Researcher: What is the target, and which part of it does the binder face?

Modeller: It is an archaeal ParE, the toxin of a parDE toxin-antitoxin system, in which the partner protein ParD normally holds the toxin in check. The sequence may be a single domain. The site combines helix residues Glu12, Leu15, Lys16, Lys19, Lys30, Ile33, Lys34 and Cys37, strand residues Lys4, Ala5, Phe6, Phe7 and Thr71, and loop residues Thr2 and Tyr3. It is a greasy patch ringed by lysines.

Researcher: Here are the starting sequences, both numbered sequentially along the chain.

Target: MTYKAFFTPTFEKQLKQAKKKDKTLSDRLKKSIKKVCENHEAGKPLKHDLKGTRRIHLNPFVLVYSIEGETVAFHYYEHHDKAY

Starting nanobody: QVQLVESGGGLVQAGGSLRLACIASGRSIRDFMAAWFRQAPGKEREFVAAIDRFDILTYYGESVKGRFTISRDNAKNTVYLQMNRLKPEDTAVYFCAAADRNSPRYEKPGVLDFWGQGTQVTVSS

Computed backbone of the complex, before any changes:
């Protein structure tokens, strides 16, 4: 089953910047997006109270997304050290 | 404003191939979600294929999946539809369409803001 994708404005801006500045990251993001849309269980759940929010690792980044019906909403990616 | 003009339609025998082109002007096609729809006489407009603004995800109607490929060439400001293993059932007017944003409701014509005039594809047996 293939899910439809929605990209938040934040994530679209990040995709544009990655495409311009870091082709390797851009390609990794594209692969991860395709993987999630083919199998949304590929990412691990965040906290249970986050309503199905999930993340997938793109070391050193994590890509955060959620699932709403047949749609995957991609929210943003961030460096895993941002927990500070 | 973006203007869309389709080309590449014509008559082809069953089993054959065609490549349609949708040439954009006024604005760069890289900013748009792009789609192809088709309409056979007496039928409603049918979703064929879509490609997101970032060329990451492509979507296909069930009747064309595996035979048709949507792609984009930003340098030529053009969206393509490669149609292989054509069947008489593929006979229709093919329309290029675009929207300023991605939408998960891409199968609905109302989500697309800009439309071309259409190009006729006729597949004979």
């Amino acid at each position: 089953m293939t899910y439809k994708a929605f990209f938040t404005p934040t994530f679209e801006k990040q995709l544009k910047q990655a495409k311009k500045k870091d082709k390797t990251l851009s390609d990794r993001l594209k692969k991860s997006i395709k993987k999630v849309c083919e199998n949304h269980e590929a990412g691990k759940p965040l906290k249970h109270d986050l309503k199905g929010t999930r993340r997938i690792h793109l070391n050193p980044f994590v890509l955060v997304y959620s699932i709403e019906g047949e749609t995957v909403a991609f929210h943003y990616y961030e460096h895993h050290d941002k927990a500070y | 404003q973006v203007q869309l003009v389709e080309s590449g339609g014509g008559l082809v025998q069953a089993g054959g191939s065609l490549r349609l082109a949708c040439i954009a002007s006024g604005r760069s096609i890289r900013d748009f979600m792009a789609a192809w729809f088709r309409q056979a006489p007496g039928k409603e407009r049918e979703f064929v294929a879509a490609i997101d603004r970032f060329d990451i995800l492509t979507y296909y109607g069930e009747s064309v999946k595996g035979r048709f490929t949507i792609s984009r060439d930003n340098a030529k400001n053009t969206v393509y539809l490669q149609m292989n293993r054509l069947k008489p059932e593929d006979t229709a007017v093919y329309f290029c369409a675009a929207a300023d944003r991605n939408s998960p409701r891409y199968e609905k014509p109302g989500v697309l803001d800009f439309w071309g005039q259409g190009t006729q594809v006729t597949v004979s047996s």

Researcher: How does the starting nanobody sit on that site, and how firm is the evidence?

Modeller: Everything said here about binding, structures and outcomes alike, comes from computed predictions, not from measurements. In the starting model, binder CDR2 covers the greasy patch with Phe54, Ile56 and Leu57. Next to them, binder Arg53 forms a salt bridge with target Glu12, and the Tyr59 side chain hydrogen-bonds to the backbone of target Ala5. Binder CDR3 reaches target Lys4 through Pro104, Tyr106 and Glu107. This is the first working design.

Researcher: Trial 1 is Ile56Asp, in CDR2. What does the isoleucine do before the change?

Modeller: It packs against target Leu15, Lys30, Ile33 and Lys34. The aspartate variant scores far below the working design, which stays as it is. The model finds no pose it can trust, so no new contacts can be read. A likely reason is that a charged side chain suits the greasy surface of Leu15 and Ile33 poorly, even with lysines nearby.

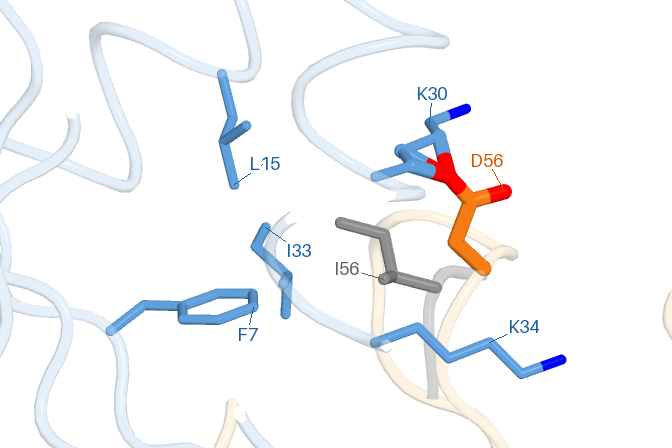
Ile56Asp with the old side chain in gray, the new one in orange and target residues Phe7, Leu15, Lys30, Ile33 and Lys34 in blue. Throughout, dashed lines are the polar contacts of just the one model drawn; only those that persist from model to model count as bonds in the text.

Researcher: Trial 2 is Asp52Glu, also in CDR2. The charge stays and the side chain grows slightly.

Modeller: Asp52 makes only marginal contact with target Phe7. The glutamate variant scores below the working design and is dropped. Its predicted pose is not reliable either. The contacts give little to go on; the extra length may simply be hard to accommodate.

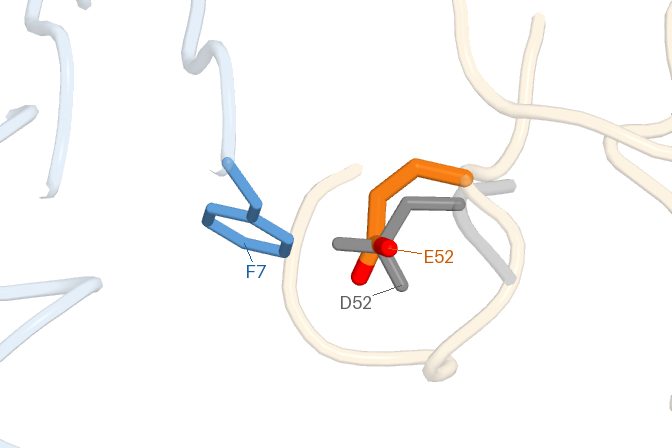
Asp52Glu beside target Phe7.

Researcher: Trial 3 moves to CDR3 with Tyr106Glu. What does Tyr106 touch?

Modeller: Its ring lies against target Lys4. With glutamate there, the design scores far below the working design, which is kept. The pose is too uncertain to show what the new side chain does. Opposite charges might have been expected to help, so the loss of the ring probably matters more.

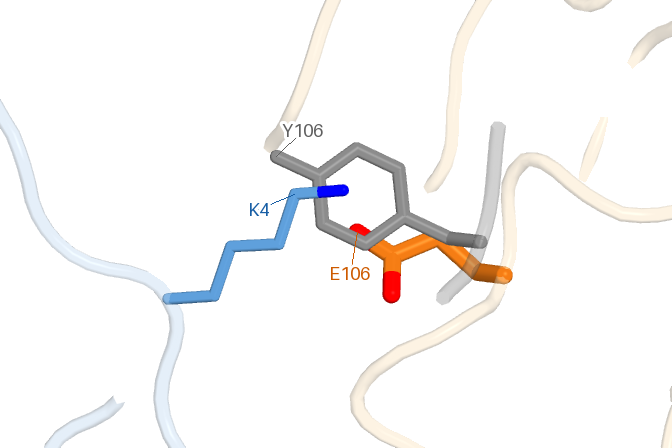
Tyr106Glu beside target Lys4.

Researcher: Trial 4 puts the opposite charge at the same place: Tyr106Arg.

Modeller: The starting point is the same, tyrosine packed on target Lys4. Arginine scores below the working design, so it is not carried forward. Again there is no dependable pose. Arginine also lacks the aromatic ring, and it would bring a positive charge towards a lysine.

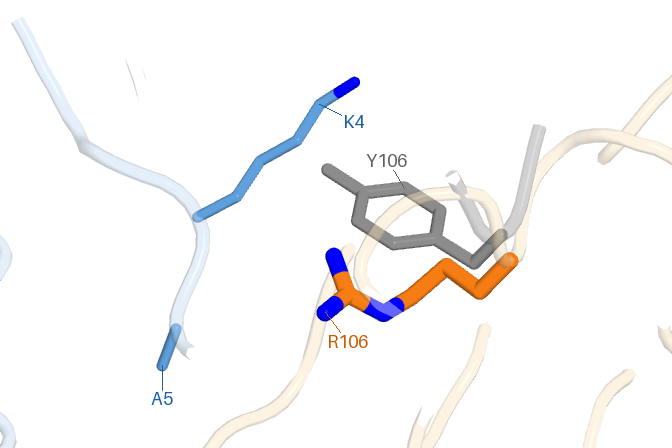
Tyr106Arg, with target Lys4 and Ala5.

Researcher: Trial 5 is Pro104Ile, in the same loop.

Modeller: Pro104 packs on target Lys4 and Thr71. The isoleucine variant scores above the working design and replaces it. Ile104 still packs on Lys4, and its backbone now hydrogen-bonds to that residue, though the packing on Thr71 is no longer seen. Binder Ile56 also loses its contact with target Lys34. The added hydrogen bond may account for the gain.

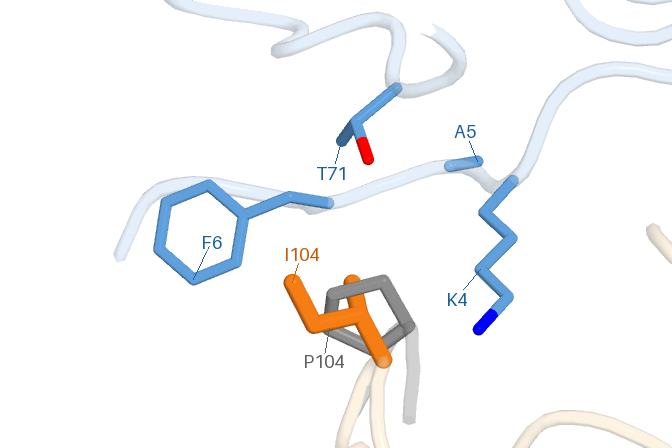
Pro104Ile, with target Lys4, Ala5, Phe6 and Thr71.

Researcher: With Ile104 in place, trial 6 returns to position 56 with Ile56Val, which trims the side chain by one carbon.

Modeller: In the working design, Ile56 packs on target Phe7, Leu15, Lys30 and Ile33. Valine scores below it, and isoleucine stays. Val56 keeps Lys30 and Ile33 but loses Phe7 and Leu15, as might be expected of a shorter side chain that fills less of the patch.

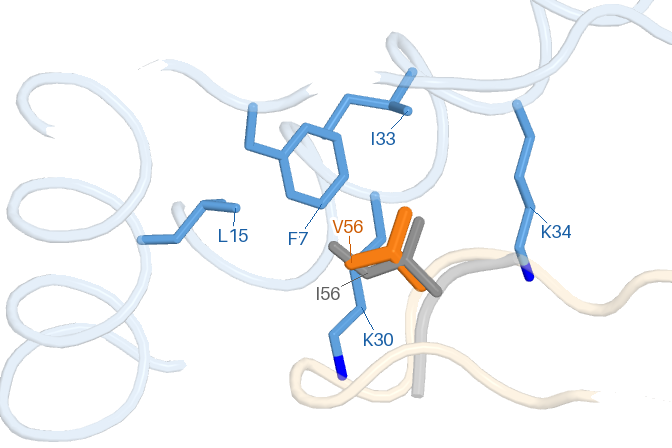
Ile56Val among target Phe7, Leu15, Lys30, Ile33 and Lys34.

Researcher: Trial 7 is Leu57Met, next door in CDR2.

Modeller: Leu57 packs on target Ala5, Ile33, Lys34 and Cys37. The methionine variant scores above the working design and becomes the new one. Met57 holds on to Ile33, Lys34 and Cys37 and gives up Ala5, while binder Ile104 now packs on target Thr71. Methionine is also greasy but unbranched and more flexible, which may let it fit better.

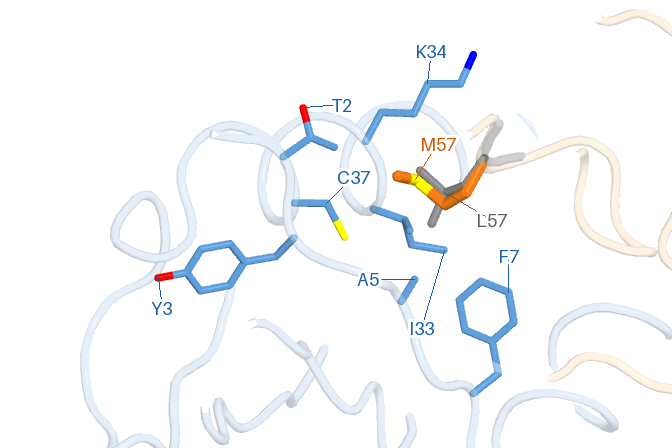
Leu57Met, with target Thr2, Tyr3, Ala5, Phe7, Ile33, Lys34 and Cys37.

Researcher: Trial 8 is Ser28Pro, in CDR1. Is that residue at the interface?

Modeller: No, Ser28 has no lasting contact with the target. The proline variant scores about level with the working design, and serine is retained. Pro28 doesn't touch the target either, which fits the lack of any clear effect.

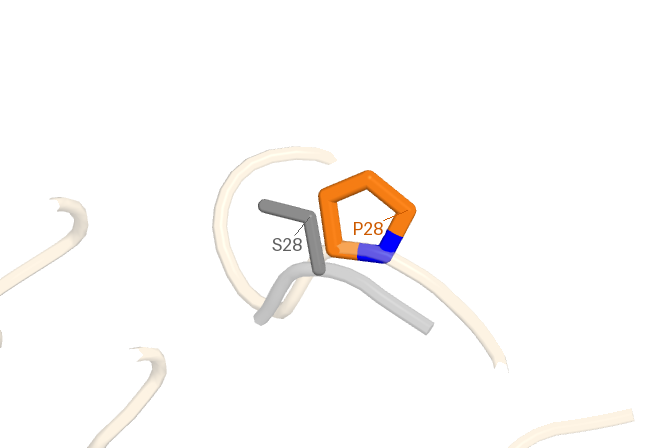
Ser28Pro, with no target residue close enough to be drawn.

Researcher: Trial 9 is Ile56Leu, a side chain with the same atoms branched differently.

Modeller: Ile56 is still packed on target Phe7, Leu15, Lys30 and Ile33. Leucine scores far below the working design and is set aside. Yet Leu56 packs on the same four residues, so the contacts don't explain the drop. Side-chain shape is the obvious difference, but that remains a guess.

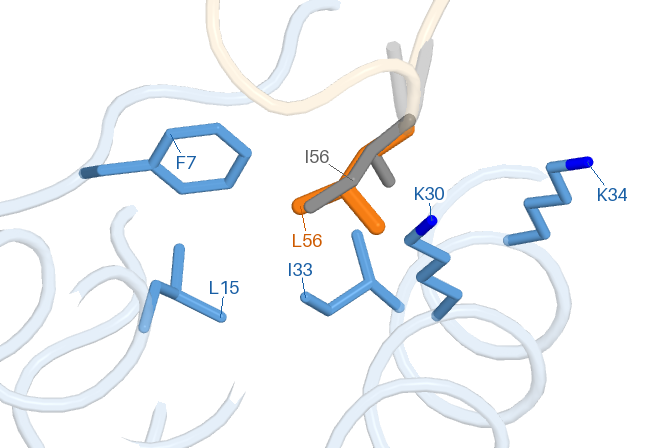
Ile56Leu among target Phe7, Leu15, Lys30, Ile33 and Lys34.

Researcher: Trial 10 is Asp52Tyr, which trades a small charged side chain for a large aromatic one.

Modeller: Asp52 still only grazes target Phe7. Tyrosine scores far below the working design, so aspartate remains. No trustworthy pose comes out. Bulk is a plausible culprit, since glutamate, also larger than aspartate, lost ground here too.

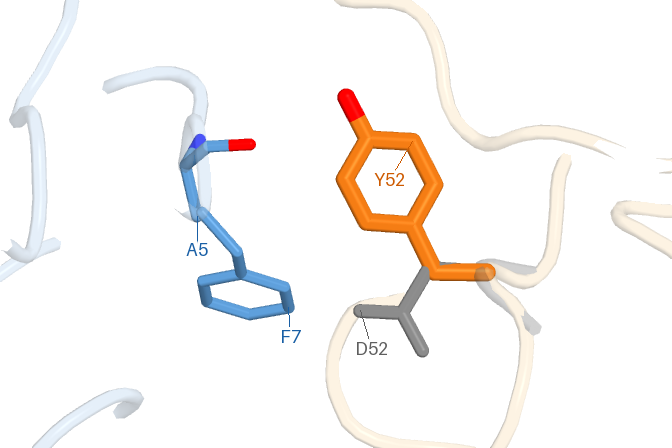
Asp52Tyr laid onto the earlier design's pose, near target Ala5 and Phe7.

Researcher: Trial 11 is Asp52Ile, greasy and without charge.

Modeller: From the same slight contact with target Phe7, the isoleucine variant scores far below the working design and goes no further. Its pose can't be relied on. Size may count here as well, though the lost charge can't be separated from it.

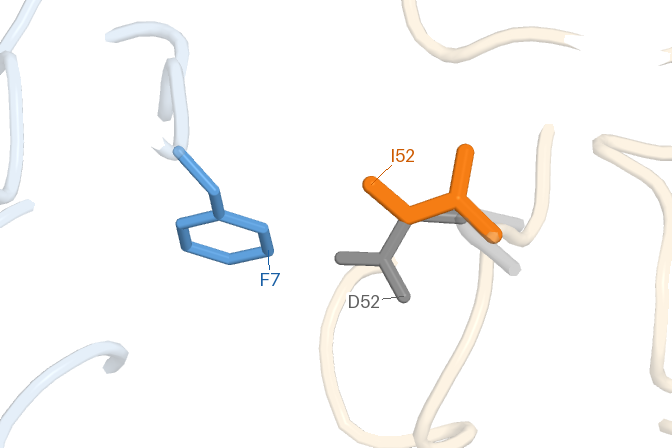
Asp52Ile laid onto the earlier design's pose, near target Phe7.

Researcher: Trial 12 is Glu107Asp, in CDR3. It keeps the charge on a shorter side chain.

Modeller: Glu107 forms a salt bridge with target Lys4. The aspartate variant scores about the same as the working design, and glutamate is kept. Asp107 has no steady contact with the target, probably because it is too short, and binder Ile104 loses its packing on target Thr71. The salt bridge therefore seems to add little to the predicted result.

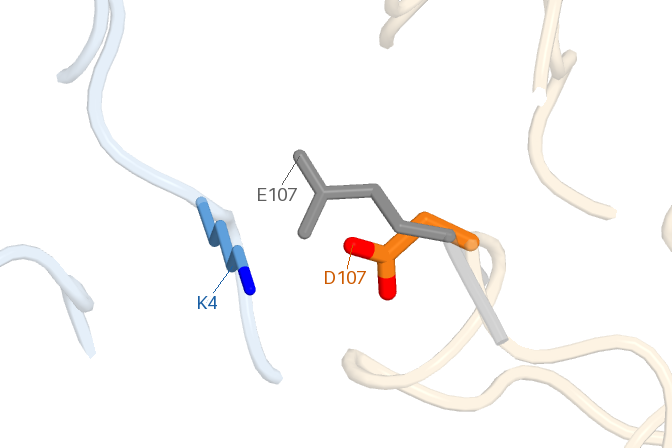
Glu107Asp beside target Lys4.

Researcher: Trial 13 is Phe54Ile, in the middle of CDR2.

Modeller: Phe54 packs on target Phe7, Glu12, Leu15 and Lys16. Isoleucine scores far below the working design, and phenylalanine stays. Ile54 reaches only Phe7 and Glu12. Elsewhere, binder Asn102 gains a hydrogen bond to Glu12, Arg53 no longer sits close to the like-charged Lys16, and Ile104 loses Phe6. The smaller, non-aromatic side chain probably covers too little of the patch.

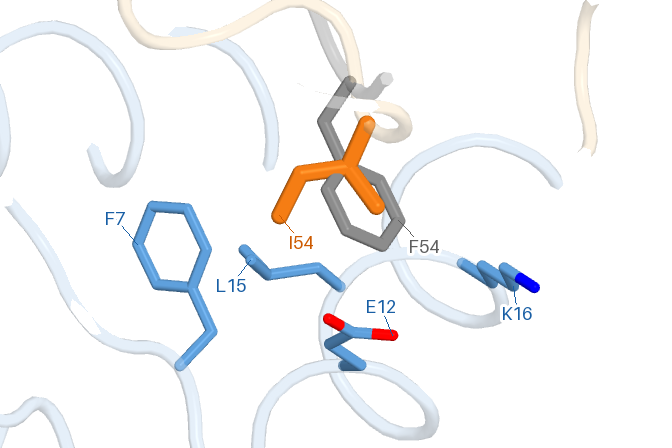
Phe54Ile, with target Phe7, Glu12, Leu15 and Lys16.

Researcher: Trial 14 goes smaller still, with Phe54Ser.

Modeller: The same four target contacts are at stake. Serine scores far below the working design and is rejected. Ser54 just reaches Phe7 and Leu15, and although binder Met57 picks up target Ala5, that doesn't make up the loss. A small polar side chain can't fill the space the ring occupied.

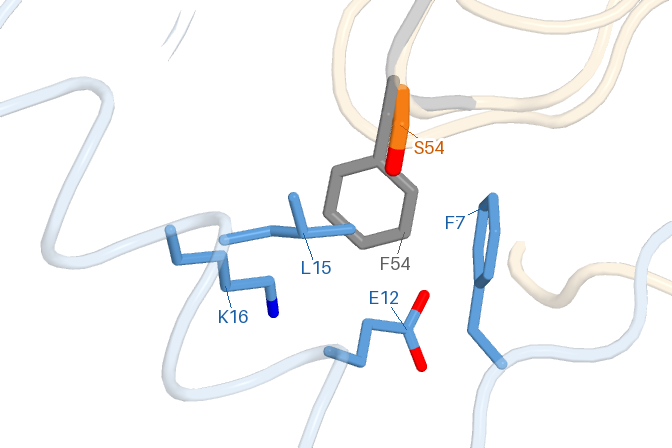
Phe54Ser, with target Phe7, Glu12, Leu15 and Lys16.

Researcher: Trial 15 is Met57Ile, at the position that changed from leucine earlier.

Modeller: Met57 packs on target Ile33, Lys34 and Cys37. Isoleucine scores below the working design, so methionine holds its place. Ile57 touches the same three residues, while binder Ile104 loses target Thr71. The branched, stiffer side chain may fit less well, but the local contacts don't show it.

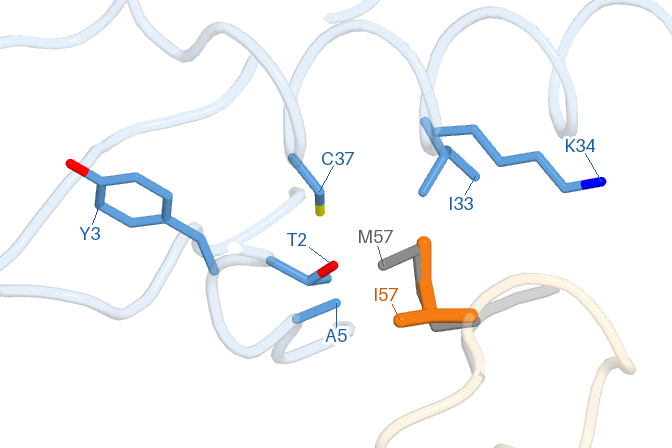
Met57Ile, with target Thr2, Tyr3, Ala5, Ile33, Lys34 and Cys37.

Researcher: Trial 16 is Phe54His, which keeps an aromatic ring but makes it smaller and polar.

Modeller: Phe54 still covers target Phe7, Glu12, Leu15 and Lys16. Histidine scores below the working design and is not adopted. His54 keeps the first three contacts and loses Lys16. Its polarity probably suits this greasy spot less well.

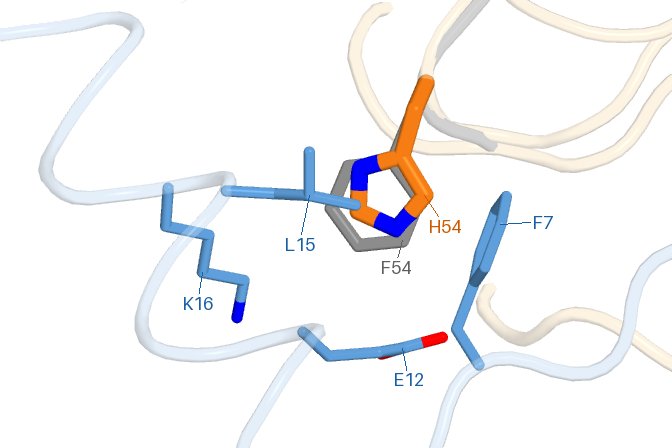
Phe54His, with target Phe7, Glu12, Leu15 and Lys16.

Researcher: Trial 17 is Ile56Asn, polar but uncharged.

Modeller: Ile56 packs on target Phe7, Leu15, Lys30 and Ile33. Asparagine scores far below the working design, which is unchanged. No pose is convincing. Since aspartate also fell far short here, polarity itself looks unwelcome, with or without a charge.

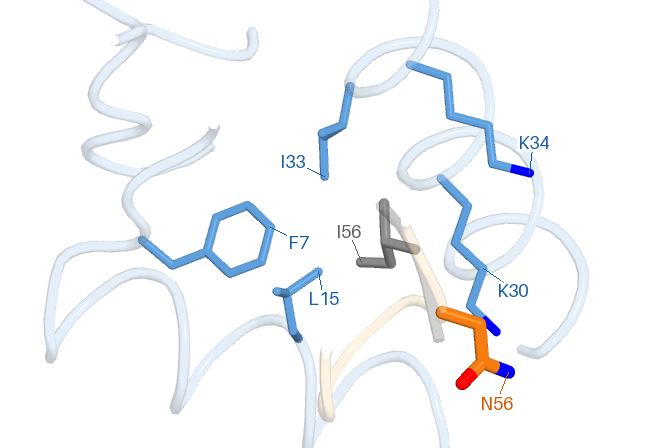
Ile56Asn laid onto the earlier design's pose, with target Phe7, Leu15, Lys30, Ile33 and Lys34.

Researcher: Trial 18 is Tyr106Phe, which removes only the hydroxyl.

Modeller: Tyr106 packs on target Lys4. Phenylalanine scores above the working design and takes over. Phe106 packs on Lys4 just as before, so the contact list doesn't explain the gain. It does suggest that the ring matters and the hydroxyl is not needed.

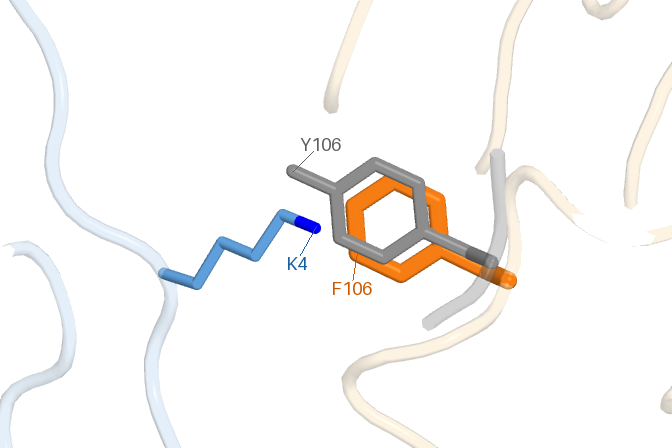
Tyr106Phe beside target Lys4.

Researcher: Which design is best overall?

Modeller: The one from trial 18, carrying Pro104Ile + Leu57Met + Tyr106Phe. It scores far above the starting design, and its predicted interface is confident.

Final nanobody: QVQLVESGGGLVQAGGSLRLACIASGRSIRDFMAAWFRQAPGKEREFVAAIDRFDIMTYYGESVKGRFTISRDNAKNTVYLQMNRLKPEDTAVYFCAAADRNSIRFEKPGVLDFWGQGTQVTVSS

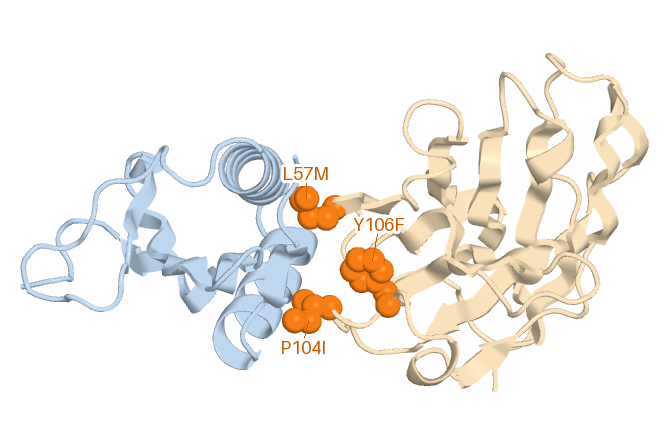
The whole final complex, with the target in pale blue, the binder in pale orange and the side chains that differ from the start as orange spheres.

Researcher: So what does this target want from a binder?

Modeller: The predictions favor a greasy CDR2 centred on three positions. Position 54 wants phenylalanine, large and aromatic, over target Phe7, Glu12, Leu15 and Lys16; isoleucine, serine and histidine all fall short. Position 56 wants isoleucine: valine and leucine lose ground, and polar aspartate and asparagine fail badly. Position 57 favors methionine over leucine or isoleucine, against Ile33, Lys34 and Cys37.

Researcher: And around target Lys4?

Modeller: There the predictions favor isoleucine at 104, tested only against proline, and an uncharged aromatic at 106, with phenylalanine ahead of tyrosine. Glu107 can pair with Lys4, but shortening it costs little. Arg53, paired with Glu12, and Tyr59, bonded to the Ala5 backbone, persist in the final model, though neither was varied.

Researcher: What should a designer avoid?

Modeller: Polar or charged side chains at 56, either charge at 106, and anything larger than aspartate at 52, where all three replacements score lower for reasons the contacts leave open. The lysines around this site may tempt a designer to add acids, but at 56 and 106 the predictions favor greasy or aromatic packing instead.